# Antibody variants against Ras-GEF domain-containing family member 1B

The target is the N-terminal Ras-GEF domain of human Ras-GEF domain-containing family member 1B.

Target sequence (residues named without a prefix): HDNNLLSGSLEALIQHLVPNVDYYPDRTYIFTFLLSSRLFMHPYELMAKVCHLCVEHQRLSDPDSDKNQMRKIAPKILQLLTEWTETFPYDFRDERMMRNLKDLAHRIASGEEQTYRKNVQQMMQCLIRKL

Starting antibody Fv (heavy chain H: and light chain L:, each numbered sequentially): VH: EVQLVQSGAEVKKPGASVKVSCKASGYTFTDYVIHWVRQAPGQGLEWIGGIDPGVGATIYRRKFQGRVTMTADTSTSTVYMELSSLRSEDTAVYYCARNENGRFDYWGQGTLVTVSS VL: DVQVTQSPSSLSASVGDRVTITCRSSQSLLDSSGINKLSWYLHKPGKAPQLLIYEASNRASGVPDRFSGSGSGTDFTLTISSLQPEDFATYYCMQFVTLEITFGQGTKVEIK

Predicted structure:
Amino acid sequence: HDNNLLSGSLEALIQHLVPNVDYYPDRTYIFTFLLSSRLFMHPYELMAKVCHLCVEHQRLSDPDSDKNQMRKIAPKILQLLTEWTETFPYDFRDERMMRNLKDLAHRIASGEEQTYRKNVQQMMQCLIRKL
Amino acid sequence: EVQLVQSGAEVKKPGASVKVSCKASGYTFTDYVIHWVRQAPGQGLEWIGGIDPGVGATIYRRKFQGRVTMTADTSTSTVYMELSSLRSEDTAVYYCARNENGRFDYWGQGTLVTVSS
Amino acid sequence: DVQVTQSPSSLSASVGDRVTITCRSSQSLLDSSGINKLSWYLHKPGKAPQLLIYEASNRASGVPDRFSGSGSGTDFTLTISSLQPEDFATYYCMQFVTLEITFGQGTKVEIK
């Protein structure tokens, strides 16, 4: 994401932040974009766009494909959320930000994998302790 | 009421630096980003960059990269814009503006910076 | 980078006239939520710019009903339905879609 490659829109950069089955963004990109994006939009607005894109990826598949895609994407979404909450915990003092986080976290925790539920709970508990 | 009050006019020689201040009041300083915009005589508005005083993040238009530095002092609710290696084409009125979700809703009164030999 | 171009560069009008200013973008200003990231500002010499319209069509607080914005994607219009003496100024559109914010070159509205 150097400046020469950033001639596109903020929307394209937001899409590049969102994981999919074959993609997870570089950690340096995550930090740099989370930091720079706040100059243009509130963190809760960025989170809302990220949540929307995550949900949209799920809706593009049939029901059986949705379950398989969620199993592949859920750990990546959890990883992104964990990095955000660890790097910029005070973003989540905003109630709108926290609501979006809870909604997405509970969506990935609703699967059959007990490990994801525990990891989501640990992420949320760690975040609340920092707030 | 939200107010942005800027420092007074400056006269500088080419090659010098100028530091313009913008003191904010009437809102929680660290909750909003401040952008800087200038207007040279006979020209339109030109964006320079912005600063988030809550985390200290900055962004600068590429044209100004390497010559501009923006800083914030949360104890006085003041942002600063410093422009170095001044040229005659840097003569302009410099404005600070508060960003609310892509709209510059409150502006400072402007600071005239004149660069002349 | 995204460039926005205004038309006309200047115009002469009388009080009571309907004035129309256009802003054309080199790329779409519509975001993924269906919102056009385009605003309009009024600027008089010696005064700070004033926000008139945000998100292409929403009037900012305190802005009179005679100001309206329309358009989507790449083509936008600011309309002043009945020009008042205080409306003689320069008008700018601004895009907020990319990491480098850009203004149109301005449209000066002068008294005839």
């Amino acid at each position: 994401h150097d400046n020469n490659l950033l001639s596109g829109s903020l929307e394209a950069l937001i899409q590049h932040l969102v994981p999919n089955v074959d993609y997870y963004p570089d950690r340096t990109y995550i930090f740099t974009f989370l930091l720079s994006s706040r100059l243009f939009m509130h963190p809760y607005e960025l989170m809302a766009k990220v949540c929307h894109l995550c949900v949209e990826h799920q809706r593009l598949s049939d029901p059986d494909s949705d379950k398989n895609q969620m199993r592949k994407i859920a750990p990546k979404i959890l990883q992104l959320l964990t990095e955000w909450t660890e790097t910029f915990p005070y973003d989540f003092r905003d109630e709108r930000m926290m609501r979006n986080l809870k909604d997405l976290a509970h969506r990935i925790a609703s699967g059959e994998e007990q490990t994801y539920r525990k990891n989501v709970q640990q992420m949320m508990q760690c975040l609340i302790r920092k707030l | 009421e939200v107010q942005l009050v800027q420092s007074g006019a400056e006269v500088k020689k080419p090659g010098a630096s100028v530091k313009v201040s913008c003191k904010a009041s009437g809102y929680t300083f660290t909750d909003y980003v401040i952008h800087w915009v200038r207007q040279a005589p006979g020209q339109g508005l030109e964006w320079i960059g912005g600063i988030d005083p809550g985390v200290g993040a900055t962004i600068y238009r590429r044209k100004f990269q390497g010559r501009v530095t923006m800083t914030a002092d949360t104890s006085t609710s003041t942002v600063y814009m410093e422009l170095s290696s001044l040229r005659s084409e840097d003569t302009a009125v410099y404005y600070c503006a508060r960003n609310e979700n892509g709209r510059f809703d409150y502006w400072g009164q402007g600071t005239l910076v004149t660069v002349s030999s | 980078d995204v460039q926005v171009t205004q038309s006309p560069s200047s115009l002469s009008a009388s009080v009571g006239d309907r004035v129309t200013i256009t802003c054309r973008s080199s790329q779409s200003l519509l975001d993924s939520s269906g919102i056009n990231k385009l605003s309009w500002y009024l600027h008089k010499p010696g005064k700070a710019p004033q926000l008139l319209i945000y998100e292409a069509s929403n009037r900012a607080s305190g802005v009179p009903d005679r100001f309206s914005g329309s358009g989507s994607g790449t083509d936008f219009t600011l309309t002043i339905s009945s020009l008042q003496p205080e409306d003689f100024a320069t008008y700018y559109c601004m895009q907020f879609v990319t990491l480098e914010i850009t203004f149109g070159q301005g449209t000066k509205v002068e008294i005839k």

Every structure and every effect on binding described here is predicted by computation, not measured.

## 1. H:I51→G

H:I51, in CDR-H2, only grazes target L39. The glycine candidate ranks worse than the starting design, which remains the reference, meaning the best design so far. No reliable bound arrangement emerges. Since the isoleucine makes so little contact, it probably matters by supporting the loop, which glycine would leave more flexible.

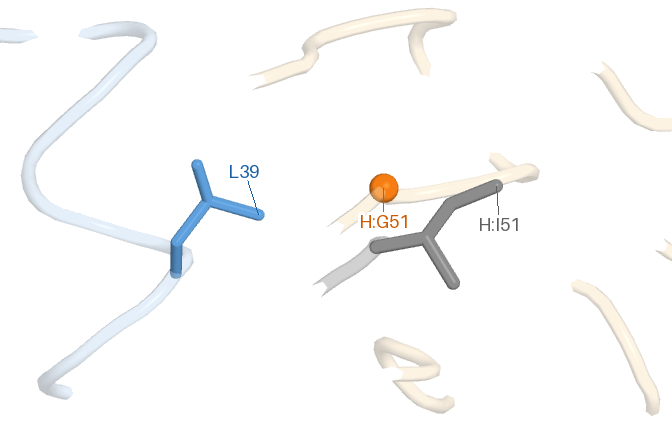
H:I51→G near L39, with the old side chain in gray, the new residue in orange and the target in blue. Each close-up shows one of several predicted models, with close polar atoms joined by dashes; the discussion ignores those that don't recur across predictions.

## 2. L:E100→S

L:E100, in CDR-L3, has no consistent contact with the target. With serine the modelled interface improves, and this candidate becomes the reference. The serine itself only brushes F40, but framework residue H:W47 now rests against F40, and L:L99 reaches target F33 and S36. Removing a charge beside this hydrophobic patch may let the surrounding residues settle closer.

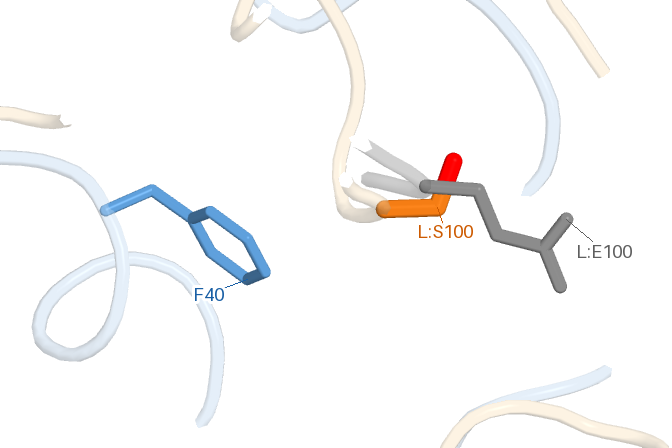
L:E100→S beside target F40.

## 3. H:D52→Q

The CDR-H2 aspartate H:D52 lies against target R38. Changing it to glutamine is predicted to impair binding severely, and the mutation is dropped. The antibody can no longer be placed with confidence. A short, negative side chain plausibly suits the space beside the positive arginine better than a longer, neutral one.

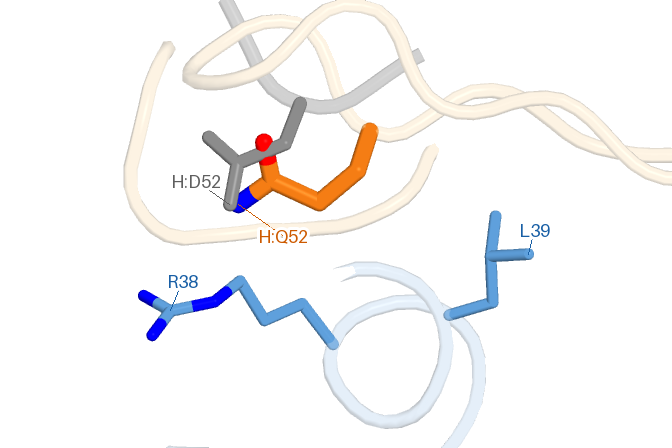
H:D52→Q with target R38 and L39.

## 4. H:N101→L

In CDR-H3, H:N101 hydrogen-bonds to target E45 and to the backbone of target H42. Leucine leaves predicted affinity about the same and is not kept. It trades those bonds for nonpolar contact with H42. Elsewhere, H:Q65 gains a hydrogen bond to N3 while L:S32 loses one to K49, so gains and losses may roughly cancel.

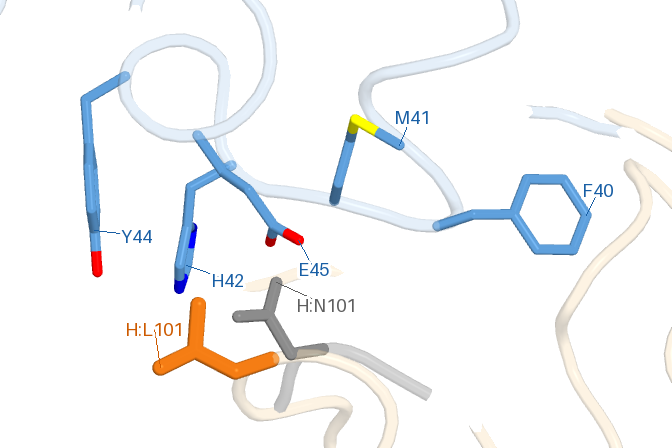
H:N101→L among target F40, M41, H42, Y44 and E45.

## 5. L:T98→L

L:T98, in CDR-L3, makes light contact with target G8, S9, L10 and F40. The leucine candidate ranks far worse, so threonine stays. There is no dependable model of the new contacts. The larger side chain may crowd the target near G8 and S9, close to where L:V97 forms a backbone hydrogen bond with L10.

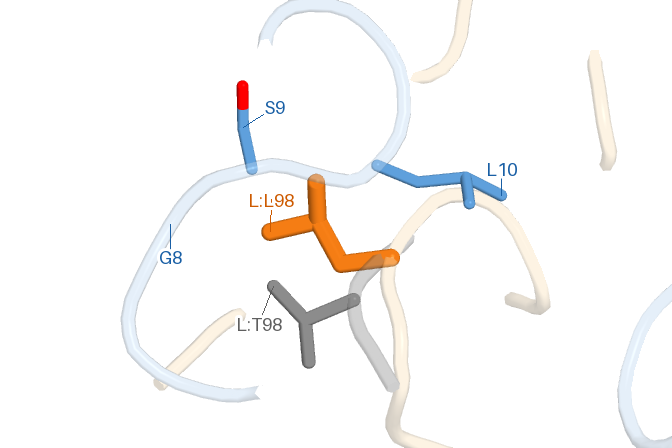
L:T98→L next to target G8, S9 and L10.

## 6. L:T98→H

Here a polar ring, histidine, replaces the same threonine at the edge of G8, S9, L10 and F40. Predicted affinity is much lower, and the reference is unchanged. The bound position is again uncertain. Polarity alone apparently cannot stand in for threonine, which is consistent with a limit on size or shape.

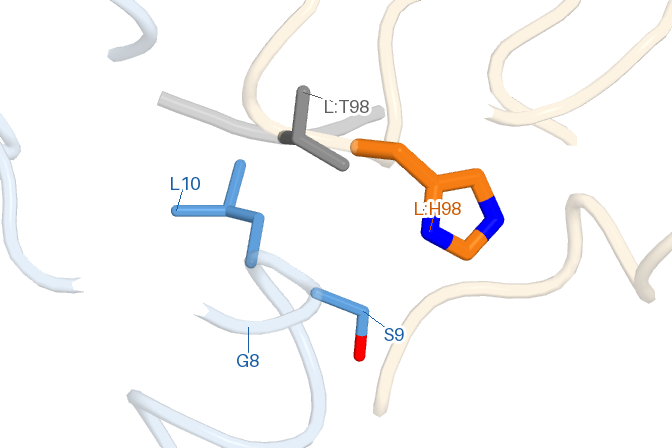
L:T98→H alongside target G8, S9 and L10.

## 7. L:D31→N

L:D31, in CDR-L1, forms a salt bridge with target K49 while touching E11, which shares its negative charge. Neutral asparagine is expected to hurt badly and is not carried forward. No trustworthy docking remains. Because asparagine has nearly the same shape, the likely lesson is that attraction to K49 outweighs repulsion from E11.

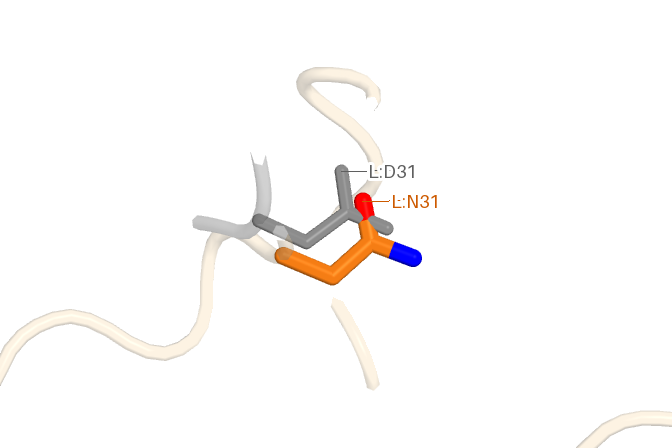
L:D31→N, with the old binder laid onto the new pose and no target residue close enough to draw.

## 8. L:T98→Y

Tyrosine puts a hydroxyl-bearing aromatic ring where L:T98 skims G8, S9, L10 and F40. The modelled interface deteriorates sharply, and threonine is retained. The complex has no well-defined arrangement. Leucine, histidine and tyrosine differ chemically but are all larger than threonine, suggesting that this lightly contacting position has little spare room.

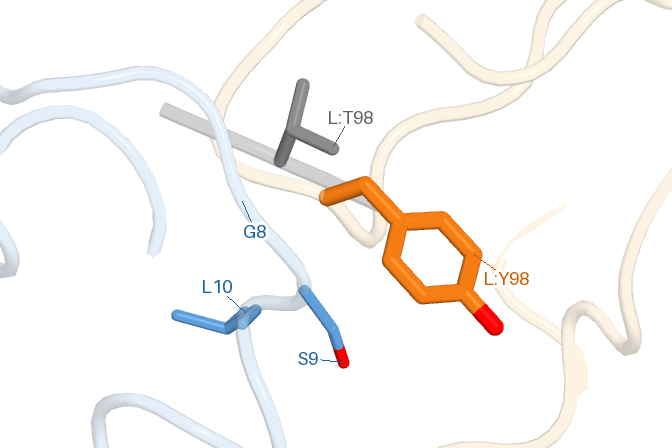
L:T98→Y with target G8, S9 and L10.

## 9. L:F96→E

The ring of L:F96, in CDR-L3, sits against target F40. With glutamate the candidate ranks about level with the reference, which stays in place. Glutamate still contacts F40. H:V55 gains contact with R38 and H:N101 with H42, and the H:Y60 backbone hydrogen-bonds to N3. Meanwhile L:S32 loses its bond to K49, and L:L99 loses L6 and F33. These shifts may offset each other, and the ring appears dispensable.

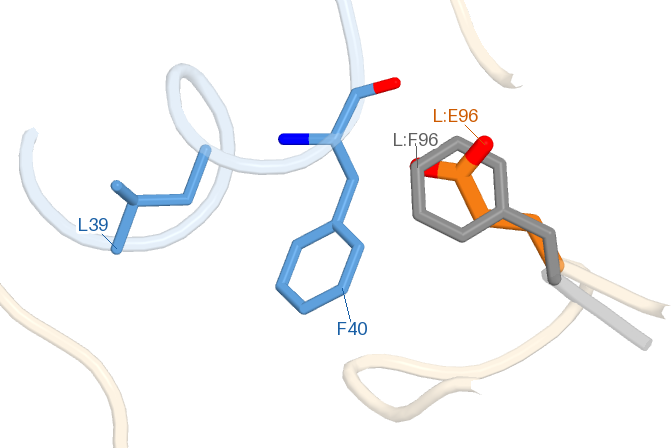
L:F96→E near target L39 and F40.

## 10. L:L99→I

L:L99, in CDR-L3, nestles among target L6, L10, L13, F33, S36 and F40. Its isomer isoleucine is predicted to impair binding greatly, so leucine remains. The prediction gives no reliable placement. Isoleucine is similarly hydrophobic but branches nearer the backbone, so this largely nonpolar pocket seems to select for shape as well as chemistry.

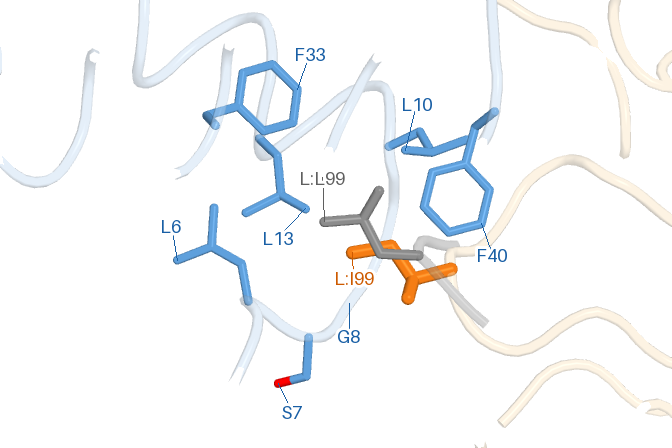
L:L99→I amid target L6, L10, L13, F33 and F40.

## 11. H:V55→W

In the reference, H:V55 of CDR-H2 has only glancing contact with target R38. Tryptophan ranks far worse and is discarded. The antibody's position becomes uncertain, perhaps because the bulky double ring cannot fit without displacing CDR-H2. A sparse contact does not necessarily mean there is a cavity to fill.

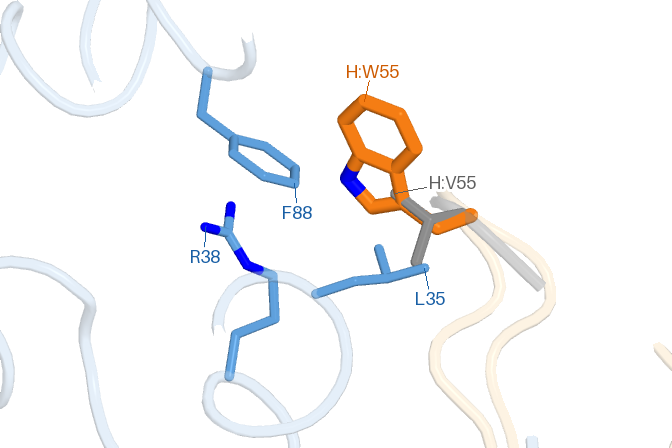
H:V55→W near target L35, R38 and F88, with the old binder laid onto the new pose.

## 12. L:I101→S

L:I101 is another CDR-L3 side chain pressed against target F40. Predicted affinity is far lower with serine, and the reference holds. No convincing complex is obtained. A small polar residue probably leaves a gap in the hydrophobic wall around the phenylalanine.

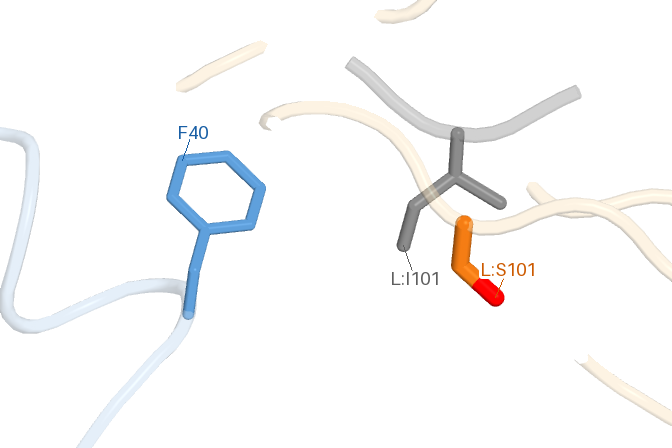
L:I101→S beside target F40.

## 13. H:N101→S

Serine shortens H:N101, which hydrogen-bonds to E45 and the H42 backbone. This candidate ranks better and becomes the new reference. Serine keeps the bond to E45 but not the one to H42, and L:S32 loses its bond to K49. The contacts alone do not explain the gain.

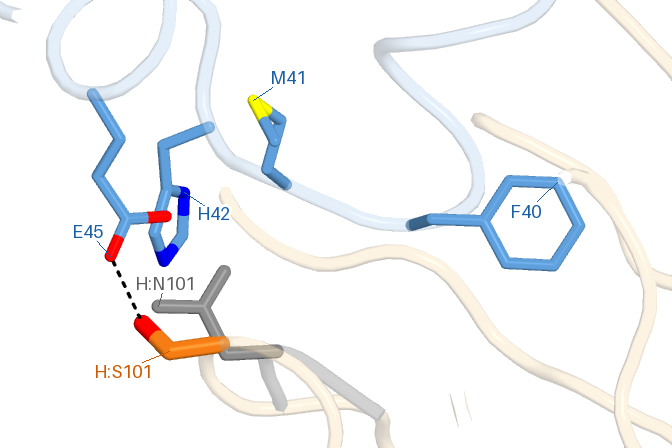
H:N101→S with target F40, M41, H42 and E45.

## 14. H:V33→P

H:V33, in CDR-H1, leans on target L39. Proline is expected to help, and it joins the reference. Contact with L39 persists, H:E100 now lies against H42, and H:N99 loses a hydrogen bond to the L39 backbone. Proline may steady the local backbone while still offering the leucine a nonpolar surface.

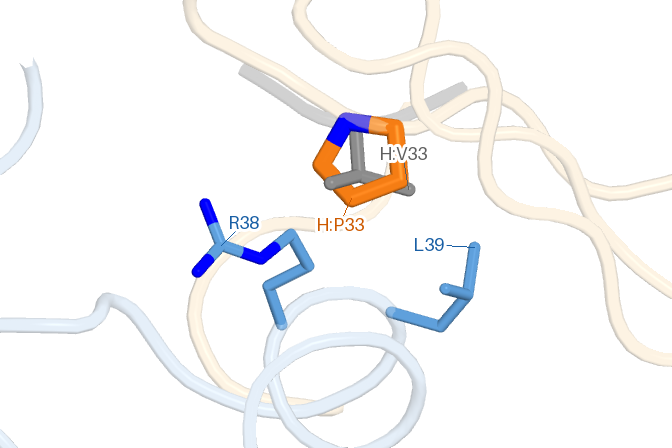
H:V33→P next to target R38 and L39.

## 15. H:N99→W

H:N99, in CDR-H3, now has only marginal contact with L39 and F40. With tryptophan the modelled interface improves slightly, and the mutation is carried forward. The new side chain both lies against F40 and hydrogen-bonds to its backbone. H:V55 also gains contact with R38, and H:I59 with S36. However, H:E100 loses its hydrogen bond and packing with H42, and H:G102 loses a backbone bond to F40, which may be why the benefit is small.

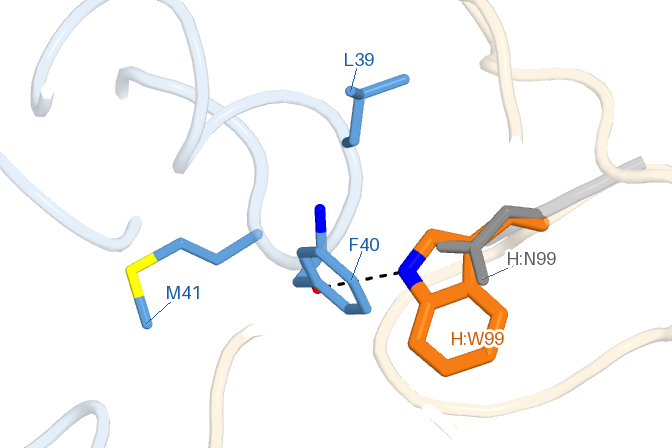
H:N99→W alongside target L39, F40 and M41.

## 16. H:S101→K

Long, positively charged lysine replaces H:S101, the hydrogen-bond partner of target E45. Predicted affinity is essentially unchanged, so serine stays. The lysine forms no salt bridge with E45 and instead lies near the target's positive R96. H:A57 gains contact with R38 and L:L99 with F33, while H:I59 loses S36. The added packing may compensate for the less favorable electrostatics.

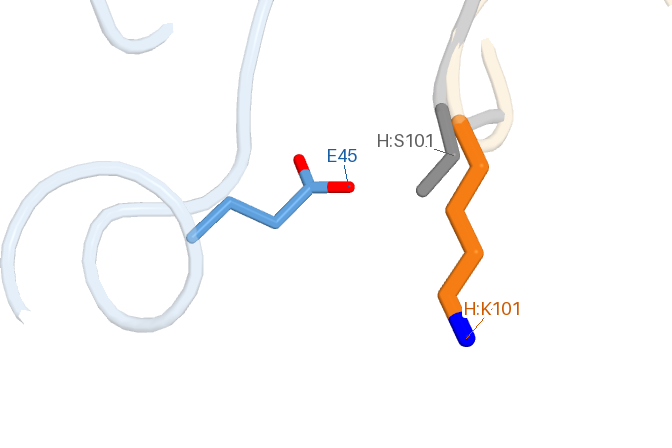
H:S101→K with target E45.

## 17. H:S101→T

Threonine adds a methyl group to H:S101 while preserving the hydroxyl that bonds to E45. The candidate ranks about the same and is not adopted. Threonine only brushes E45, and H:V55 loses its packing against R38. Together with the leucine and lysine results, this suggests that the E45 hydrogen bond is not essential.

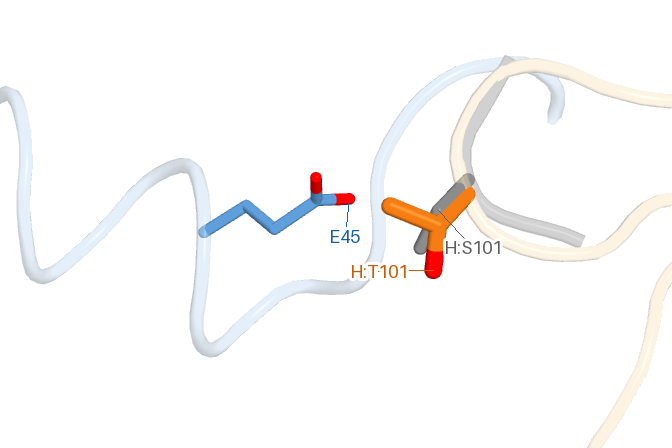
H:S101→T near target E45.

## The final design and what the target favors

The best design is candidate 15, which carries L:E100→S, H:N101→S, H:V33→P and H:N99→W. It ranks far better than the start, and its interface is predicted with confidence.

Final sequence: VH: EVQLVQSGAEVKKPGASVKVSCKASGYTFTDYPIHWVRQAPGQGLEWIGGIDPGVGATIYRRKFQGRVTMTADTSTSTVYMELSSLRSEDTAVYYCARWESGRFDYWGQGTLVTVSS VL: DVQVTQSPSSLSASVGDRVTITCRSSQSLLDSSGINKLSWYLHKPGKAPQLLIYEASNRASGVPDRFSGSGSGTDFTLTISSLQPEDFATYYCMQFVTLSITFGQGTKVEIK

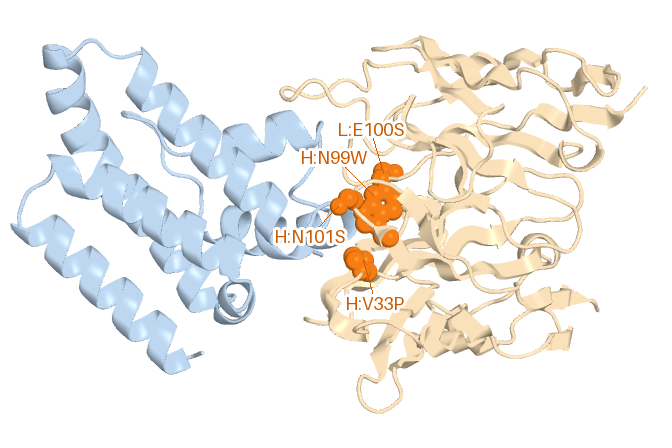
The final complex, with the target in pale blue, the binder in pale orange and the side chains that differ from the start as orange spheres.

The predictions favor a close hydrophobic fit around target L39 and F40. H:P33, H:H35 and H:I59 meet L39, while H:H35, H:W47, H:I59, H:W99, L:L99 and L:I101 surround F40. Leucine at L:99, which also reaches L6, L10 and L13, is strongly preferred to isoleucine, and L:101 does much better with nonpolar isoleucine than with serine. Hydrogen bonds from H:H35, H:W99 and L:V97 to the target backbone accompany this packing.

Around that core, the predictions favor aspartate at H:52 beside R38 and at L:31 opposite K49, and a small neutral serine over glutamate at L:100. H:101, near E45, is more tolerant: serine ranks above asparagine, and threonine or lysine does about as well as serine.

They argue against neutralizing either aspartate, enlarging L:T98, putting tryptophan at H:55 or stripping H:I51 down to glycine. Added bulk is predicted to help only at H:99, and there only slightly, where tryptophan supplies both packing and a hydrogen bond to F40.